Q: The target is a bacterial Rieske 2Fe-2S domain-containing protein, with this sequence: MADDGFVTVARLDDIPAGSVTSVQAGEEEIALAHCDGGFYAVQGHCLHLQGPLGEGHLEGCVLTCPWHGWQYDVRTGKNEFDLAIQLRTYDVQVENGEVRVRVSAGSG
The starting design is an 80-residue minibinder: QPFTMEEFYRELRELKRRDPERAARVFREFSREISPVLERILREIRRQPGLSDREIAEEFQRGNREFFRRNPRRLARLLQ

Predicted structure:
């Protein structure tokens, strides 16, 4: 039980390439995207009006919120049109068929 | 001229390729103008705790369509 701040949020097999889904990491809802040969995790709610990003549409690594259509690059968390708008991102690790996300306070 | 949110974002992506700072300004102005409509929808949704995710998305889609229907000239002007 290493307490490195990572928690398992999904099985690798459950997240096909090109898809995004909502996952829970402790008390945090996270949008987990599989694109560009990797996994990227961003905060689960859109910065506009809290739309559920994990239920959106992924086109490449660009995630579109299902409520208002704000678009973000999940690799950086940045909004595609206004770079001053940025989602929180999380470290992701794939190990033993599990996708793990680090949810400890980064700056602590 | 855009008649849907998807058509608006398509044109905004084209503008971004030519003039990314103008596209950011258009995005911010659009977001400011539509936010009161979306905030009203969110308040109504919060008063109905039994709504499914699909029903919530449908309410936002309805509000989006109404906003675009009411504001076509203003939105076209922003994209010029």
């Amino acid at each position: 039980m290493a307490d490195d701040g990572f928690v398992t949020v999904a099985r690798l097999d459950d997240i096909p390439a090109g898809s995004v889904t909502s996952v829970q990491a402790g008390e945090e809802e996270i949008a987990l995207a599989h694109c560009d040969g990797g996994f990227y995790a961003v905060q689960g709610h859109c910065l506009h009006l809290q739309g559920p990003l994990g239920e959106g549409h992924l086109e490449g690594c660009v995630l579109t919120c299902p409520w208002h259509g704000w678009q973000y690059d999940v690799r950086t968390g940045k909004n595609e049109f206004d770079l001053a708008i940025q989602l929180r991102t999380y470290d992701v690790q794939v190990e033993n068929g599990e996708v793990r996300v680090r949810v400890s306070a980064g700056s602590g | 001229q855009p008649f849907t949110m998807e058509e608006f974002y398509r044109e905004l992506r084209e503008l971004k390729r030519r003039d990314p700072e103008r596209a950011a300004r258009v995005f911010r102005e659009f977001s400011r103008e539509i936010s009161p409509v979306l905030e009203r929808i969110l308040r109504e949704i919060r008063r109905q705790p039994g709504l499914s995710d699909r029903e919530i998305a449908e309410e936002f889609q309805r509000g989006n369509r109404e906003f675009f229907r009411r504001n076509p000239r203003r939105l076209a002007r922003l994209l010029q």
Where do they meet?

A: Mostly at the target's loops. Binder helix 1 lies against target H68, G69, E80 and F81. Helix 2 runs from target D82 and W70 to H48 and L49, while helix 3 covers W67 and approaches E55. All structures and binding effects here are computed, not measured.

Q: The first candidate carries K16R and F27Q. Binder K16 forms a salt bridge with target E80, hydrogen-bonds to its backbone and touches F81. Binder F27 rests against target W70, N79, F81 and D82. What happens?

A: The modelled interaction gets much weaker, with no reliable placement of the binder. Arginine keeps the charge, so losing a ring among aromatic neighbours is the likelier cause, though neither edit is tested alone.

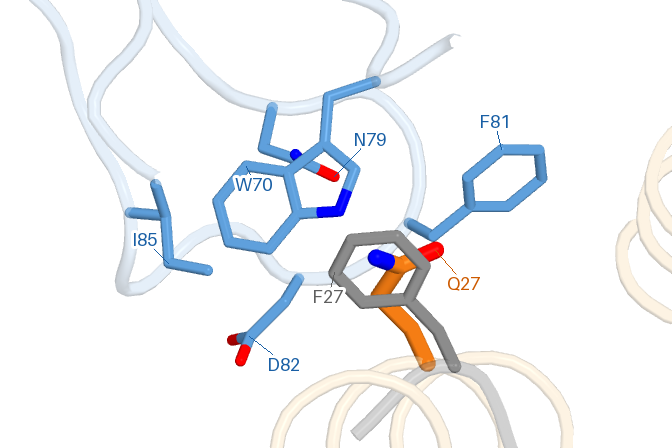
F27Q overlaid on the baseline pose near W70, F81 and D82, with the old side chain gray, the new one orange and target residues blue. These views use one predicted model apiece and draw its polar contacts as dashes; only those that persist from model to model count as bonds in the text.

Q: What about D53R and A57L? Binder D53 sits near the like-charged target E55, and A57 has no steady partner.

A: This is a predicted gain and becomes the baseline. R53 forms a salt bridge with target E55, and L57 reaches target P66. Relieved repulsion, added hydrophobic contact or both could account for it.

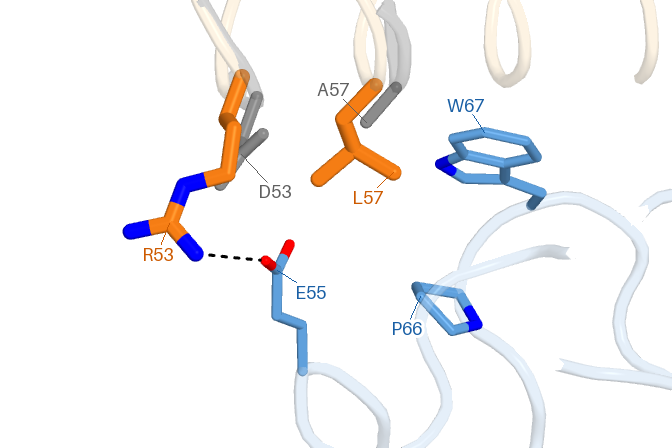
D53R and A57L with target E55, P66 and W67.

Q: Next come Y9W and E29Q. Binder Y9 hydrogen-bonds to the backbone of target H68 and G69 and touches G69, Q71 and F81. Binder E29 has no lasting contact.

A: The pair is predicted to be strongly deleterious, and no dependable complex emerges. Tryptophan is bulkier and lacks the hydroxyl, which may matter, but E29Q could contribute.

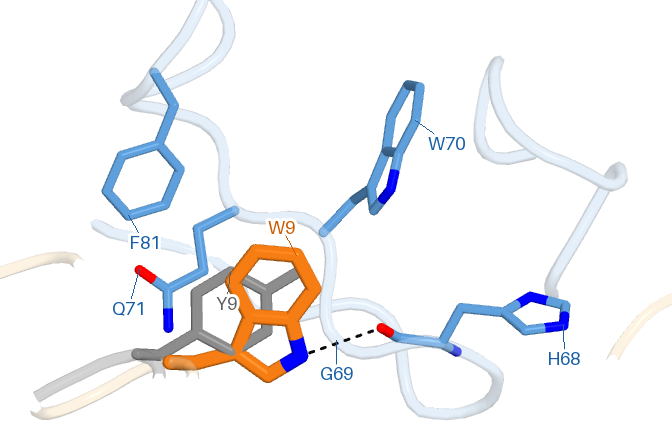
Y9W beside target H68, G69 and F81.

Q: And S31Q with L57R? Binder S31 touches and hydrogen-bonds to target W70, while L57 meets P66.

A: It is far inferior by the score, with an uncertain pose. Glutamine may be too long beside W70, and arginine puts a charge where a nonpolar contact was.

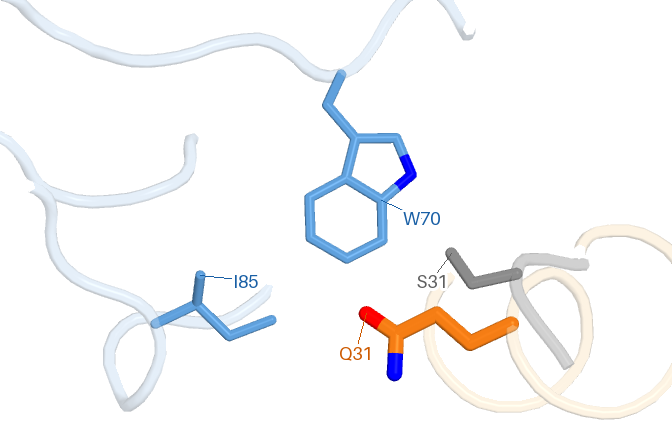
S31Q with target W70 and I85.

Q: How do L12Y and F27Y fare? Binder L12 leans on target F81, and F27 lies among W70, N79, F81 and D82.

A: They bring a large predicted loss, leaving the binding mode unresolved. Both add size and polarity around F81, possibly crowding it.

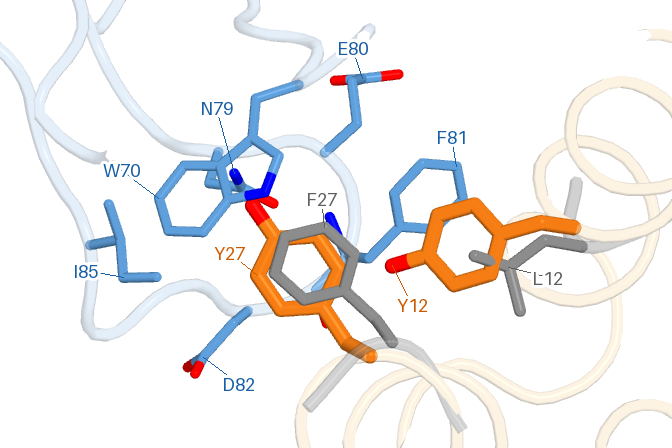
L12Y and F27Y overlaid on the baseline pose around target W70, F81 and D82.

Q: Suppose F27Y, at that same spot, comes with L57M, which replaces the leucine touching target P66?

A: The modelled interaction again gets much weaker and has no trustworthy pose. Methionine remains hydrophobic, so suspicion falls on the tyrosine's extra hydroxyl.

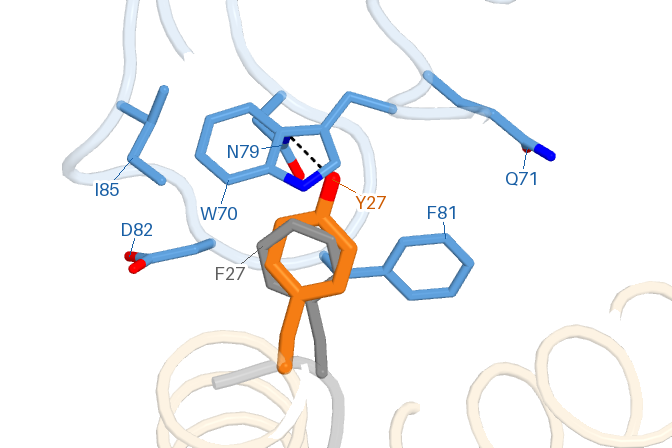
F27Y among target W70, N79, F81 and D82.

Q: And F27Y with R13A? Binder R13, like F27, touches target F81.

A: This too is far inferior by the score and cannot be placed reliably. F27Y is common to these three losses, suggesting that the pocket accommodates a hydroxyl poorly.

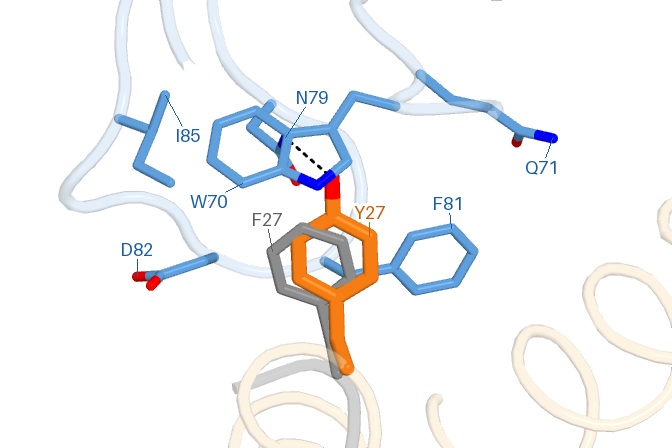
F27Y near target W70, F81 and I85.

Q: Now Y9S, L57A and F60L. Binder Y9 bonds to the target backbone at H68 and G69, L57 touches P66, and F60 lies against W67 and H68.

A: The candidate is predicted to be deleterious. S9 only grazes target Q71 and F81, A57 skims P66 and W67, and L60 keeps W67 but loses H68. Other contacts shift, including a new hydrogen bond from binder Q61 to the target's P66 backbone. These apparently do not make up for the smaller side chains.

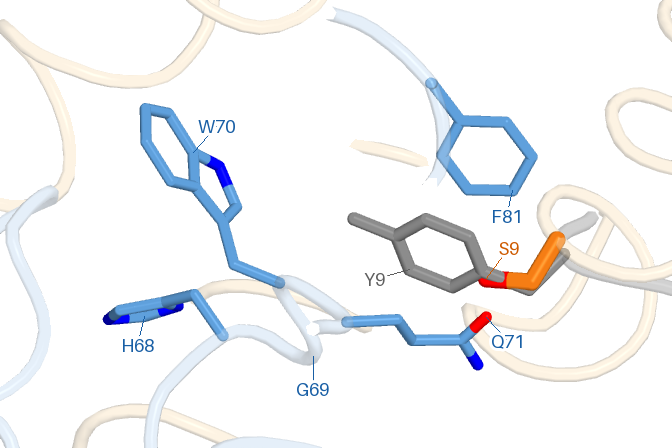
Y9S with target G69, Q71 and F81.

Q: What of S35T and L38S? Binder S35 hydrogen-bonds to target H48, and L38 touches L49 and H68.

A: The modelled interaction gets stronger, and both edits join the baseline. T35 keeps the bond to target H48, while S38 trades leucine's packing for a hydrogen bond to H68. A small hydroxyl plausibly suits that histidine, though threonine may share the credit.

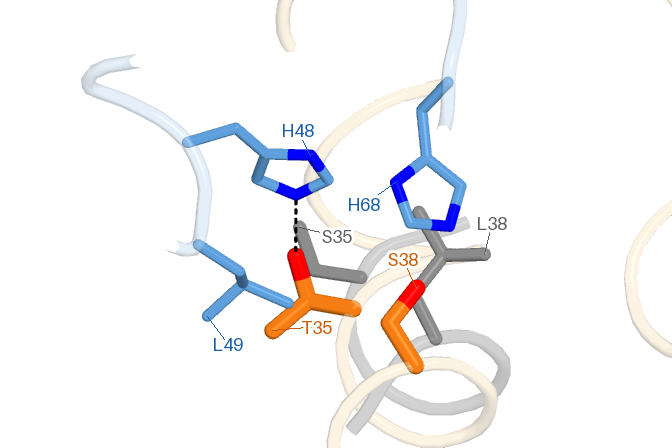
S35T and L38S with target H48, L49 and H68.

Q: Consider R13E, K16A and L42N. Binder R13 and K16 touch target F81, K16 also pairs with E80, and L42 contacts L49 and W67.

A: A large predicted loss follows, without a credible pose. The edits remove the salt bridge's lysine, add negative charge near target E80 and make a hydrophobic position polar. Any of these could be responsible.

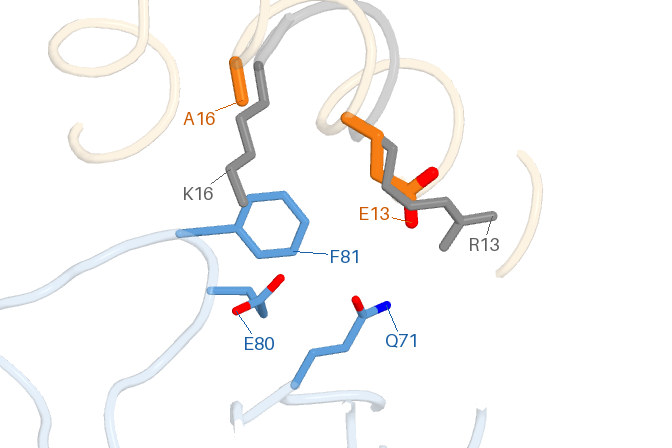
R13E and K16A near target E80 and F81.

Q: How about Y9F, R53L and F60Y? Binder Y9 bonds to the target's H68 backbone, R53 pairs with E55, and F60 touches W67 and H68.

A: They are predicted to be strongly deleterious, and the binder's position is uncertain. Phenylalanine cannot make the hydrogen bond, leucine cannot make the salt bridge, and Y60 may crowd its neighbours. Their effects cannot be separated.

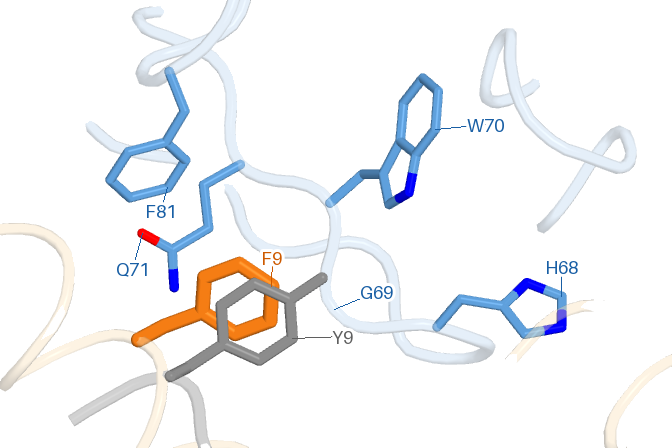
Y9F beside target H68, G69 and F81.

Q: What if Y9W comes with F68Y? Binder Y9 has that backbone bond and touches target G69 and F81, while binder F68 has no steady partner.

A: It is inferior by the score. W9 keeps the same contacts and Y68 gains none, so the contacts do not explain the loss.

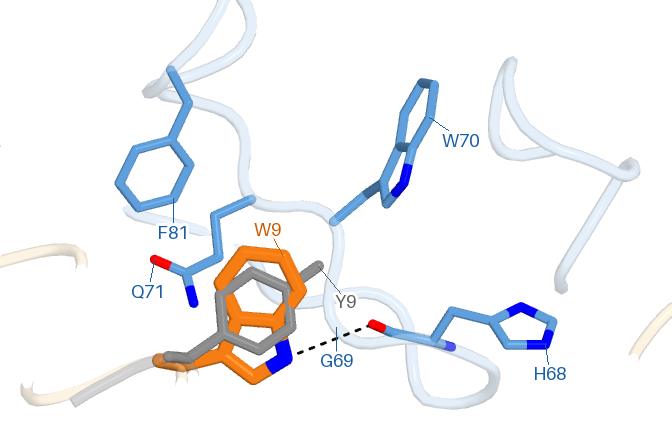
Y9W with target H68, G69 and F81.

Q: Next are S31T and R53E. Binder S31 hydrogen-bonds to target W70, and R53 forms its salt bridge with E55.

A: The pair is predicted to be about neutral, so the baseline stays. T31 keeps the bond and also touches target H48, and binder S38 now nestles against H68. E53 puts like charges together again. Either better packing offsets that, or the salt bridge matters little.

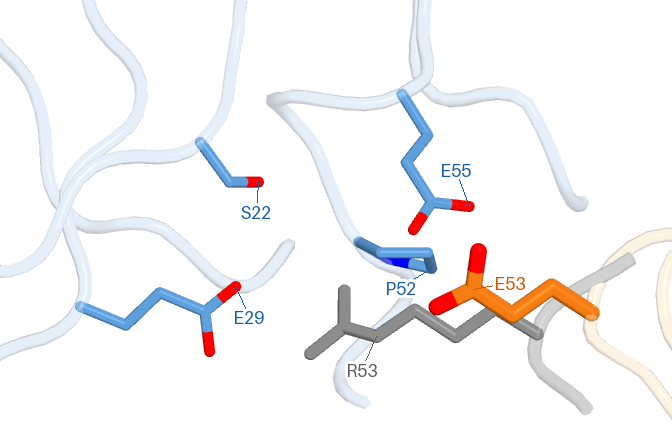
R53E near target E29, P52 and E55.

Q: And S31T with V37P and A76R? Binder S31 is the serine at target W70, and neither V37 nor A76 has a steady target contact.

A: The modelled interaction gets much stronger, making this the baseline. T31 rests against W70 without the hydrogen bond, and binder S38 adds packing against target H68. P37 and R76 form no steady contacts. Threonine's methyl may improve the fit and proline may reshape helix 2, but the contacts hardly explain so large a gain.

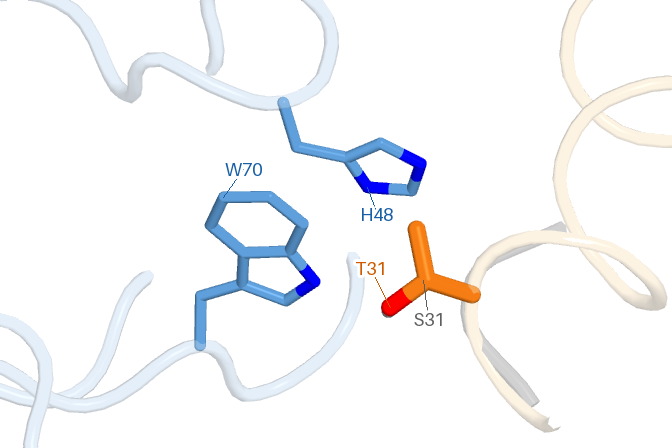
S31T with target H48 and W70.

Q: What do Y9N and F60Y do? Binder Y9 bonds to the target backbone at H68 and G69 and touches F81. F60 lies against target W67 and H68.

A: They give a large predicted loss. N9 bonds to target Q71 instead, while Y60 keeps its partners. Among other shifts, binder R13 leaves F81, R28 loses its salt bridge with D82, and I56 leaves W67. Asparagine is probably too short to replace tyrosine, though Y60 may also disturb the fit.

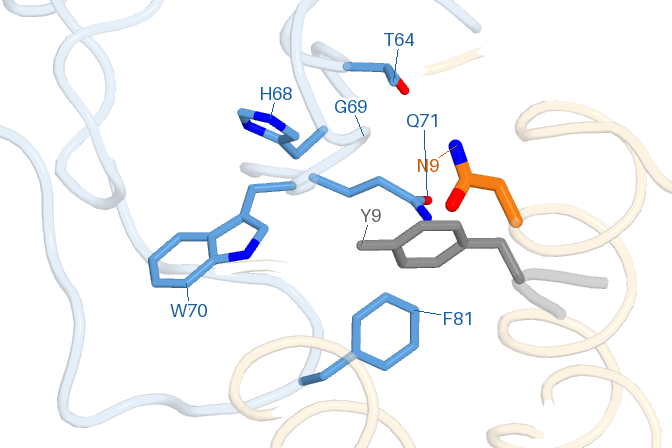
Y9N near target H68, G69 and Q71.

Q: Now E29R, F30V and T35E. Binder E29 has no lasting contact, F30 brushes target H68, and T35 hydrogen-bonds to H48.

A: This candidate is far inferior by the score, with no settled pose. Glutamate may be too long beside H48, and shrinking F30 could loosen the binder's own packing.

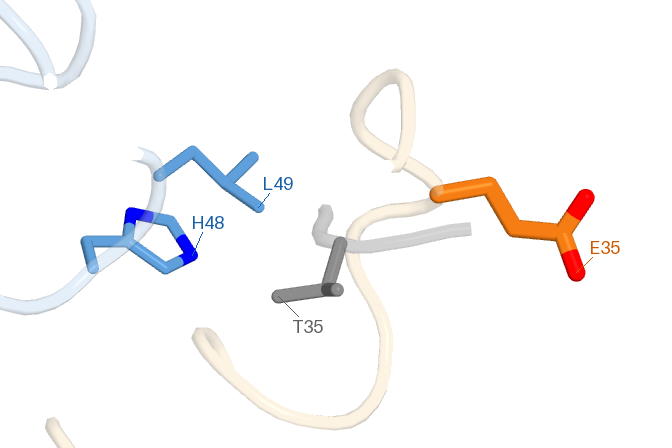
T35E with target H48 and L49.

Q: And A24N with S38D? Binder A24 lightly touches target F81, and S38 contacts and hydrogen-bonds to H68.

A: The modelled interaction gets much weaker. N24 gains a hydrogen bond to the target's F81 backbone and D38 keeps the H68 bond, but binder I34 loses contact with H68. Burying a charge may cost more than the new bond returns; the contacts alone leave this unclear.

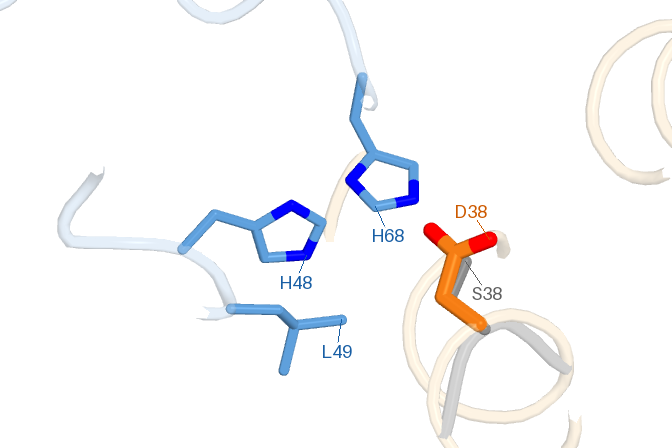
S38D with target H48, L49 and H68.

Q: Which design comes out best?

A: The one carrying S31T, S35T, V37P, L38S, D53R, A57L and A76R. It is far superior to the start by the score, with a confidently predicted interface.

Its sequence is: QPFTMEEFYRELRELKRRDPERAARVFREFTREITPPSERILREIRRQPGLSRREILEEFQRGNREFFRRNPRRLRRLLQ

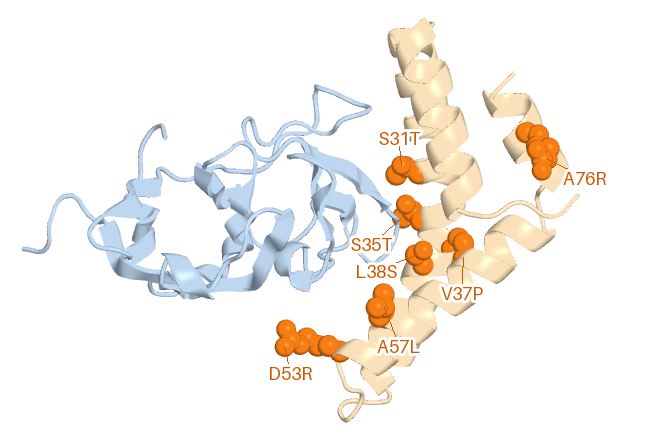
The final complex, with the target pale blue, the binder pale orange and side chains that differ from the start as orange spheres.

Q: What does this target want from a binder?

A: The predictions favor aromatic anchors: binder F27 between target W70 and F81, Y9 reaching the H68 and G69 backbone, and F60 against W67 and H68. They favor small hydroxyl side chains along helix 2, with T31 at target W70, T35 at H48 and S38 at H68. Nonpolar binder L12, L42, I56 and L57 cover target F81, L49, W67 and P66. Binder K16, R28 and R53 meet the acidic target E80, D82 and E55, although the need for R53 is uncertain. P37 and R76 accompany the largest predicted gain without a clear role.

The predictions disfavor polar replacements for F27, even tyrosine, and every replacement tried for Y9. They also argue against tyrosine at 60, glutamine at 31 and acids at 35 or 38. Because the edits always come in groups, each preference remains an inference.